Mutations in an antibody Fv against rpc9

The target was DNA-directed RNA polymerase III subunit rpc9 from Dictyostelium discoideum.

Target sequence: MKIIKKDKEEIITNFEVLQLLKHKRRIEEQVLLNEFVNNVIRYLETTPASKQTIESVKECKKSVTKLADTSGCKILTGEMLQILNIAPSSEVEVHLVIEDCEDRIDAKEVLKEIKNSLGEEAVIRDEDNL

Starting Fv, with its heavy chain (HC) and light chain (LC) each numbered sequentially: VH: QVQLQESGPGLVKPSETLSLTCTVSGFSSRYYYLHWVRQAPGKGLEWLGVIDVDGNADYNTPFTSRLTISVDTSKNQFSLKLSSVTAADTAVYYCARRKFPGGLHWGQGTLVTVSS VL: EIVLTQSPDFQSVTPKEKVTITCRASQSVGTNLHWYQQKPDQSPKLLIKHASTLESGIPSRFSGSGSGTDFTLTINSLEAEDAATYYCQQNLGYRLTFGQGTKLEIK

Structure prediction before any mutation:
């Protein structure tokens, strides 16, 4: 977890949620909670989070942040979260997760850095997961 | 469409604190770094520092002990405070932001004179 | 810190002549080098971005060249309104630096 300010708030990715839920201790009497957790895990395993690693997430954050600094803008924490959770696979999707992208950063270069860090399989998840 | 406007007192006494505000308008200021640059009369451009909307600032080395840059996102305003000023701090002060794909958008500048 | 050194500091030039101003960076900035024109009591005006790309609305007599550490601004047929101070500026990263400036005057 990385926080730019000294705030104690944690913002975590779907990958981090998936890791936490997979290692969550279960109490057998909590049948409805256990079923809910299983459903959340099942959903997250259909998302890019299931193909991510600590290293790929760290590299994506680093390379996109460097690209934004070179472009003279900041990628907001929520935008970085969406980049990691959605793993945009097209320029249109990059424009959807970065507000005013046309005036801030080259969407083609962002997509290139996402692909280089998260991998092509993570970027084309929707076509592979039916 | 992007506009930057500096404001503040034009005259500051030696040893006091110079305080300026940059008001931005256009699309959102929450994702652009805002720079402060100054220019003493007849001299060149001098970069003072930069801040993002979360309040993370970086300062040019000579100013690290005297300079504070801050932001109020609710007002789209960035502020500069330079403490313990002398006549050497007399300058036109600009705020500026990067312009995609290159260069800077500049404010109009405001002259601050440090004099008794 | 990336230091930018311009040459010359000052030049008095006859109209219609070619003017060349150089900027040397202390380390490579690739093509992240921009040129500004500043007239008295005005904020700097962008002329050339990314070493060689002419900003929209700037006359074609202005051109830029270079990459890495050595950059040149050229004015191919100086006009009277070109009397100004010219600065190079780099934005590799978030810390900015400027050249010391080159003042052009008309003879």
């Amino acid at each position: 977890m990385k926080i730019i300010k000294k705030d104690k708030e944690e913002i975590i990715t779907n990958f981090e949620v998936l890791q936490l839920l997979k290692h969550k201790r279960r109490i057998e009497e909590q049948v409805l909670l256990n079923e809910f957790v299983n459903n959340v895990i099942r959903y997250l395993e259909t998302t890019p989070a299931s193909k991510q690693t600590i290293e790929s997430v760290k590299e994506c954050k680093k390379s996109v942040t460097k690209l934004a600094d070179t472009s003279g803008c900041k990628i907001l924490t929520g935008e970085m979260l969406q980049i990691l959770n959605i793993a945009p696979s097209s320029e249109v999707e990059v424009h959807l997760v970065i507000e005013d992208c046309e005036d801030r950063i080259d969407a083609k270069e962002v997509l290139k850095e996402i692909k280089n860090s998260l991998g092509e399989e993570a970027v084309i998840r929707d076509e592979d997961n039916l | 469409q992007v506009q930057l406007q500096e404001s503040g007192p034009g005259l500051v006494k030696p040893s006091e604190t110079l305080s300026l505000t940059c008001t931005v308008s256009g699309f959102s200021s929450r994702y652009y770094y805002l720079h402060w640059v100054r220019q003493a009369p007849g001299k060149g451009l001098e970069w003072l520092g930069v801040i993002d909307v979360d309040g993370n600032a970086d300062y040019n080395t000579p100013f690290t002990s005297r300079l504070t840059i801050s932001v109020d996102t609710s007002k789209n305003q960035f502020s500069l405070k330079l403490s313990s000023v002398t006549a050497a701090d007399t300058a036109v002060y600009y705020c500026a932001r990067r312009k995609f794909p290159g260069g800077l958008h500049w404010g109009q500048g405001t002259l601050v004179t440090v004099s008794s | 810190e990336i230091v930018l050194t311009q040459s010359p500091d000052f030049q008095s030039v006859t109209p219609k002549e070619k003017v060349t101003i150089t900027c040397r960076a202390s380390q490579s900035v690739g093509t992240n080098l921009h040129w500004y024109q500043q007239k008295p009591d005005q904020s700097p005006k962008l002329l050339i971005k990314h070493a060689s790309t002419l900003e929209s609305g700037i006359p074609s007599r202005f051109s830029g060249s270079g990459s890495g550490t050595d950059f040149t601004l050229t004015i191919n047929s100086l006009e009277a309104e070109d009397a100004a101070t010219y600065y190079c500026q780099q934005n590799l990263g978030y810390r900015l630096t400027f050249g010391q400036g080159t003042k052009l005057e008309i003879k």

All structures and binding effects described here came from computation rather than experiment.

The first mutant carried HC R30I, in CDR-H1, where the arginine lay against target L76 and formed a salt bridge with target E99. The prediction was that, should this mutation be made, recognition of the target would deteriorate. The isoleucine could not be placed reliably, but losing the positive charge beside a glutamate was a plausible cause. The starting design remained the reference, the best design so far and the basis for the next mutant.

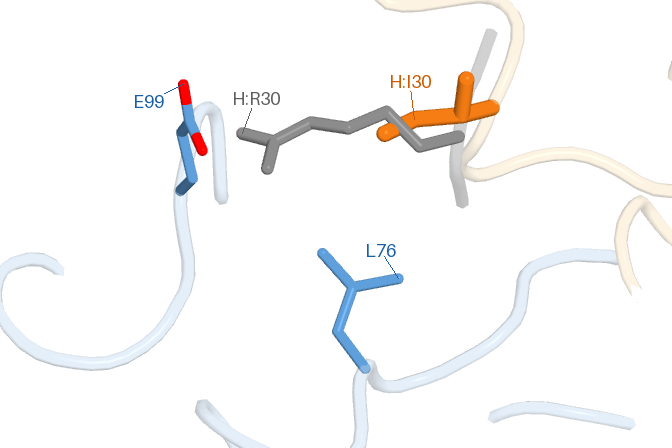
HC R30I near target L76 and E99, with the old side chain in gray, the new one in orange and target residues in blue. The close-ups each come from a single predicted structure, whose polar contacts are dashed; the text counts only contacts that most of the models share.

HC R98K changed a CDR-H3 arginine that rested on target S71. What this mutant did to predicted binding, relative to the reference, was improve it. The lysine lay against target S71 and G72 and hydrogen-bonded to the backbone of target D69 and T70, although HC D52 lost its packing against target K74. The compact ammonium group probably fitted among the backbone carbonyls better than arginine's broad guanidinium. This mutant became the reference.

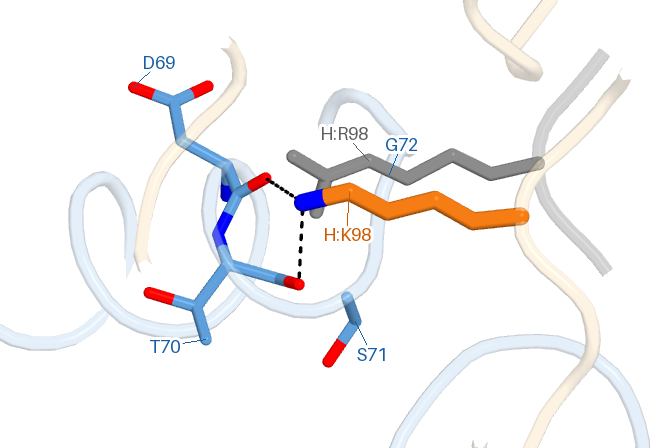
HC R98K with target D69, T70, S71 and G72.

HC F100Y added a hydroxyl to a CDR-H3 ring that lay along target D103, R104, I105 and D106. In the model, this probably left the Fv binding about as tightly. The tyrosine kept most of that packing and made a backbone-to-backbone hydrogen bond with target D103. Nearby, HC Y32 switched its hydrogen bond from target D103 to target D100, and HC Y31 lost its own bond to that aspartate. Gains and losses may have cancelled, and the reference stood.

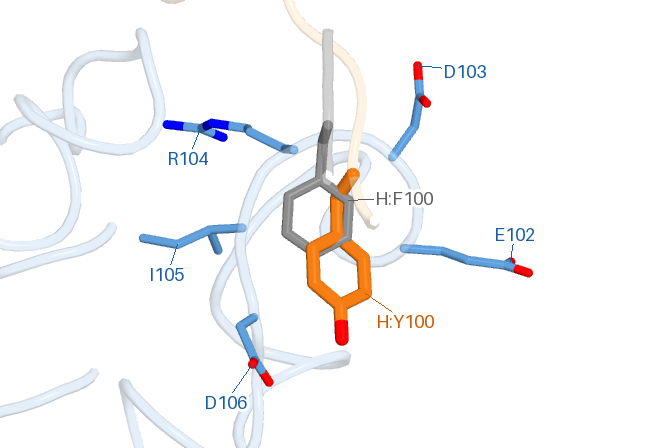
HC F100Y beside target residues E102 to D106.

HC R97K altered a CDR-H3 arginine that formed a salt bridge with target D103. With this mutation made, recognition was expected to continue essentially unaltered. The lysine had no lasting contact with the target, and the salt bridge from HC R30 to target E99 also disappeared, while HC K98 and LC N32 gained contact with target T70. The bridge to target D103 thus seemed dispensable, perhaps because other contacts compensated. The mutation was not kept.

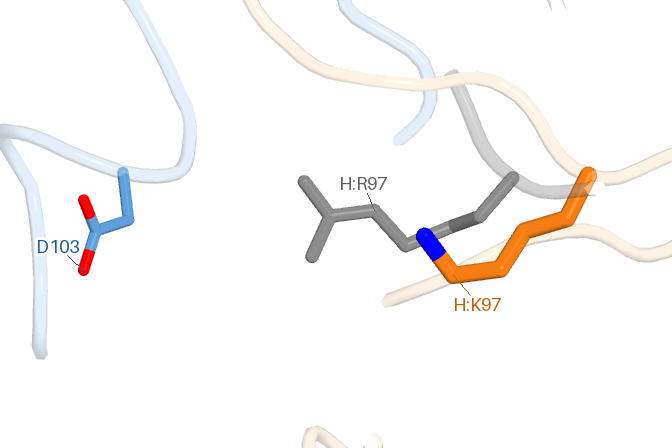
HC R97K with target D103.

HC Y31E replaced a CDR-H1 tyrosine that nestled against target L76, D100 and R104, hydrogen-bonded to that aspartate, and paired its backbone with that of target K74. What it did to computed binding was reduce it greatly. No trustworthy placement emerged for the glutamate. It probably suffered both from lacking a ring to cover the leucine and from bringing negative charge near target E99 and D100. The reference was unchanged.

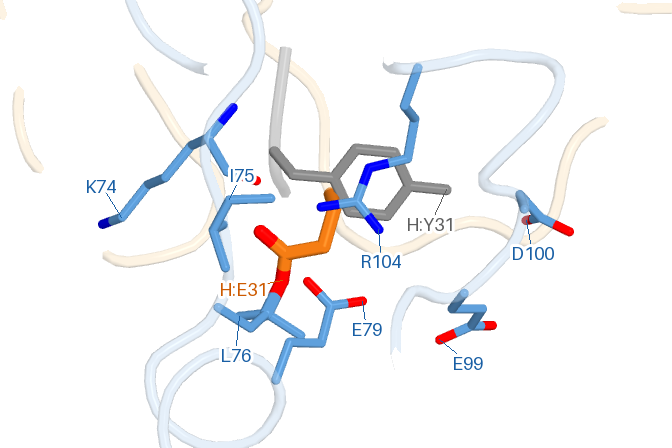
HC Y31E among target K74, L76, E79, E99, D100 and R104.

The next mutant combined HC Y31W with HC R97N, replacing both the tyrosine on target L76, D100 and R104 and the arginine paired with target D103. By prediction, the pair left the Fv binding far less tightly, and both were dropped. Neither new residue could be positioned with confidence. Tryptophan may have been too bulky, or asparagine may have lacked the length and charge that arginine and lysine shared, but the two effects could not be separated.

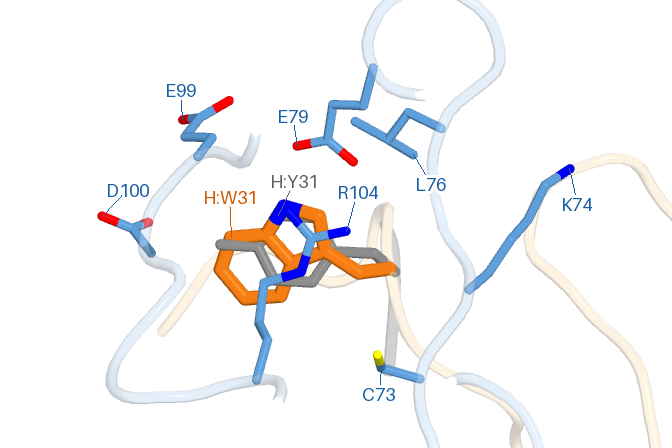
HC Y31W among target C73, K74, L76, E99, D100 and R104.

LC Y94I changed a CDR-L3 tyrosine that only grazed target D69. Should it be made, the model indicated, recognition would improve. The isoleucine had equally little contact, but the backbone of neighbouring LC G93 gained a hydrogen bond to target T70, and HC D52 again lay against target K74. Any benefit was probably indirect, through the way the loop settled in this particular background. The mutant became the reference.

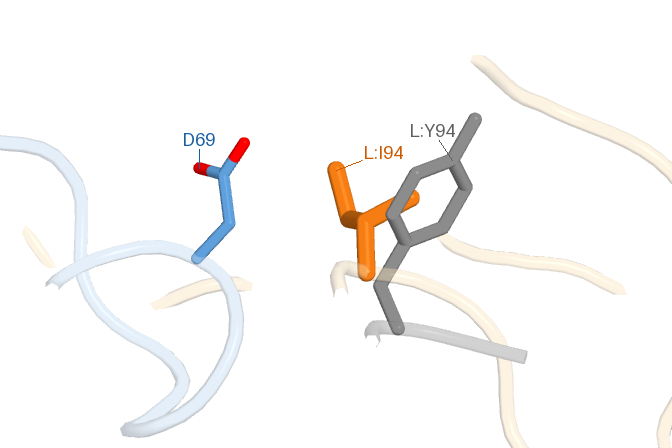
LC Y94I beside target D69.

HC D52W replaced the CDR-H2 aspartate that lay against target K74 and formed a salt bridge with it. Its effect on predicted binding was a large reduction. The tryptophan merely brushed target D69. Despite some new CDR-H1 contacts, the hydrogen bonds from HC K98 to target D69 and from LC G93 to target T70 were lost. A bulky neutral ring could not replace the charge pair, and it probably disturbed the neighbouring loops too. The reference kept its aspartate.

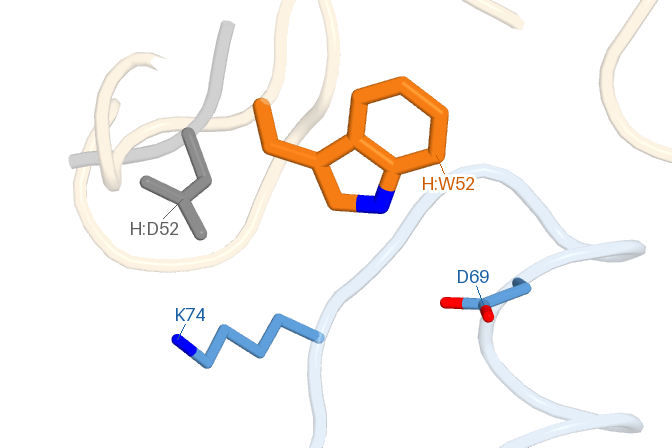
HC D52W with target D69 and K74.

HC Y32F and LC N91S came together. The CDR-H1 tyrosine touched target C73 and R104 and hydrogen-bonded to the backbone of target D103, while the CDR-L3 asparagine just reached target T70. As modelled, the pair left the Fv binding more tightly. Yet the phenylalanine held no persistent contact, and the serine still only skimmed target T70. HC Y31 gained packing against target C73 and K74, while HC Y33 lost a backbone hydrogen bond with target G72. These contacts did not explain the gain, and neither mutation could be credited alone. Both entered the reference.

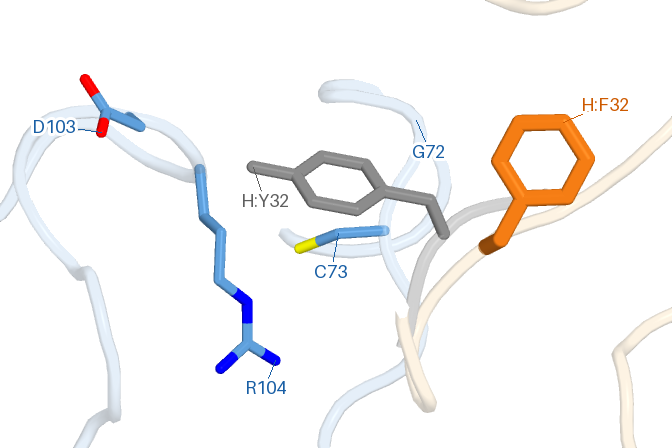
HC Y32F with target G72, C73, D103 and R104.

HC S29I changed a CDR-H1 serine with no regular partner on the target. With this mutation, recognition was predicted to improve slightly. The isoleucine found no partner either, but its neighbours shifted. HC Y31 moved its packing from target C73 and K74 to target L76 and E99, HC R30 left that leucine, and HC F32 settled on target R104. A hydrophobic side chain here may have supported the loop from within. The mutation was carried forward.

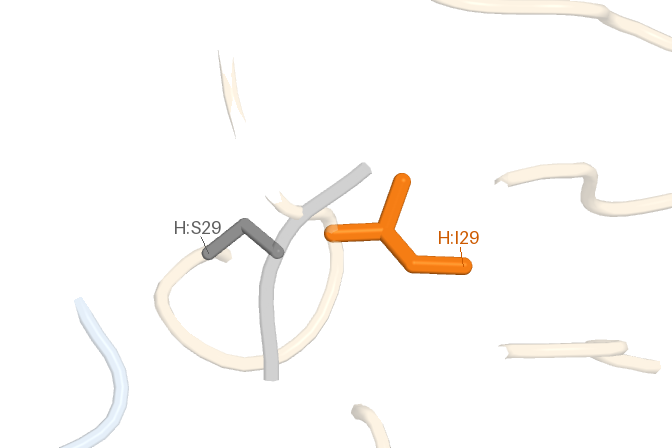
HC S29I, with no target residue near enough to be drawn.

LC V29I enlarged a CDR-L1 valine that made no sustained contact with the target. What it did to computed binding was essentially nothing. The isoleucine also stayed clear, and no other contacts changed, as seemed reasonable for a conservative mutation away from the interface. The reference stood.

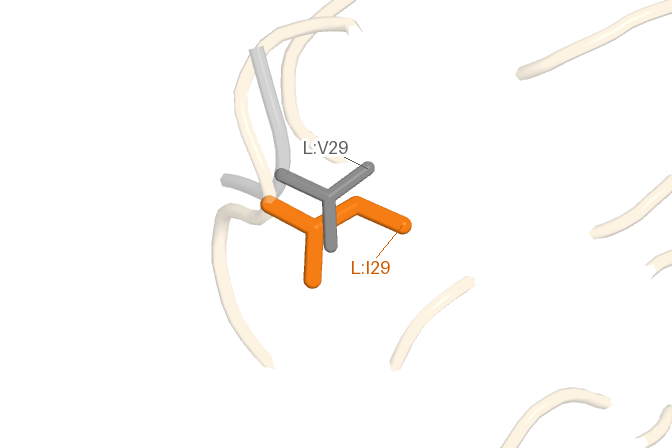
LC V29I, with no target residue within drawing range.

Another mutant combined HC Y31F, HC N56D and HC L104I. The tyrosine paired its backbone with target K74 and lay on target L76, E99 and R104, whereas the CDR-H2 asparagine and CDR-H3 leucine had no stable target contacts. Together, the mutations were predicted to leave the Fv binding more tightly. The phenylalanine kept the tyrosine's contacts, and the other two positions still did not engage. HC R30 regained its salt bridge with target E99, and HC V53 came against target K74. Those indirect gains may have mattered, though this mutant could not show which mutation was responsible. All three joined the reference.

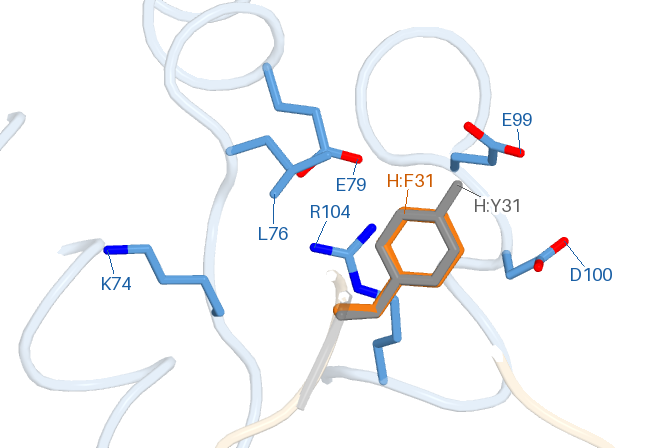
HC Y31F among target K74, L76, E79, E99, D100 and R104.

HC F100G removed the CDR-H3 ring that by then spanned target E102 to D106. Should it be made, the prediction ran, recognition would continue much as before. The glycine made only glancing contact with target T70 and S71, while HC P101 gained packing on target S71 and HC F31 on target D100. With tyrosine and glycine both tolerated, the ring probably contributed less than its broad footprint suggested, or was readily compensated for. The reference retained phenylalanine.

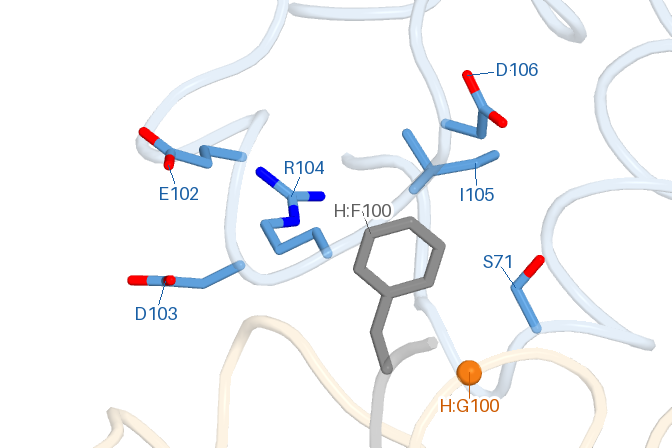
HC F100G with target S71 and E102 to D106.

LC I94Y put tyrosine back in place of the isoleucine, which now rested on target D69. What this did to modelled binding was next to nothing, and isoleucine stayed. The tyrosine rested on the same aspartate. The earlier advantage of isoleucine therefore seemed to depend on the surrounding sequence, which had since changed.

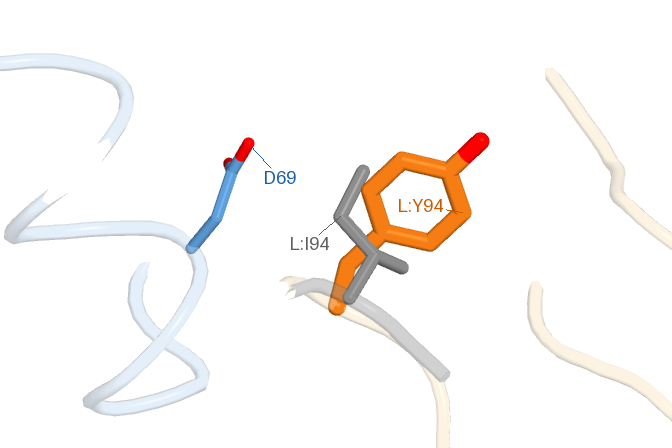
LC I94Y beside target D69.

HC F31Y returned the hydroxyl to the ring lying on target L76, E99 and R104. Probably, by the model's account, this left the Fv binding just as tightly. The tyrosine kept that packing and the backbone bond with target K74, although the HC R30 salt bridge and the HC V53 contact were lost. The hydroxyl thus appeared to matter little, so HC Y31F alone was unlikely to explain the triple mutant's gain. The reference was retained.

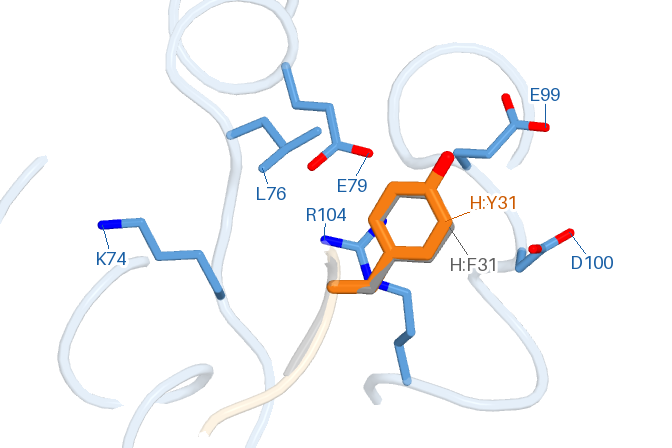
HC F31Y among target K74, L76, E79, E99, D100 and R104.

The best design overall carried HC S29I, Y31F, Y32F, N56D, R98K and L104I, together with LC N91S and Y94I. It was predicted to bind far better than the start, and its interface was modelled with confidence.

Final sequence: VH: QVQLQESGPGLVKPSETLSLTCTVSGFSIRFFYLHWVRQAPGKGLEWLGVIDVDGDADYNTPFTSRLTISVDTSKNQFSLKLSSVTAADTAVYYCARKKFPGGIHWGQGTLVTVSS VL: EIVLTQSPDFQSVTPKEKVTITCRASQSVGTNLHWYQQKPDQSPKLLIKHASTLESGIPSRFSGSGSGTDFTLTINSLEAEDAATYYCQQSLGIRLTFGQGTKLEIK

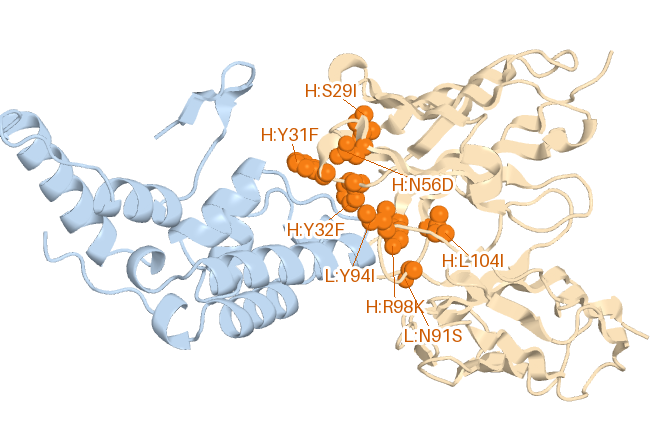
The whole final complex, with the target in pale blue, the Fv in pale orange and the side chains that differ from the start as orange spheres.

Taken together, the predictions favored a binder that gripped target D69 to L76 mainly through its heavy chain. Lysine was preferred to arginine at HC 98, where it bonded to the backbone of target D69 and T70. Target K74 was best met with negative charge, supplied by HC D52 and the untested HC D54. HC 31 called for phenylalanine or tyrosine against target L76, E99 and R104, and HC 30 did better with arginine facing target E99. HC Y33, also never varied, held target D69 and G72 to K74, while LC G93 added a backbone hydrogen bond to target T70.

The predictions were tolerant at HC 100, accepted either basic residue at HC 97, and slightly preferred isoleucine at HC 29. They argued against isoleucine in place of the charge at HC 30, and strongly against glutamate at HC 31, tryptophan at HC 52, and the combination of HC Y31W with HC R97N.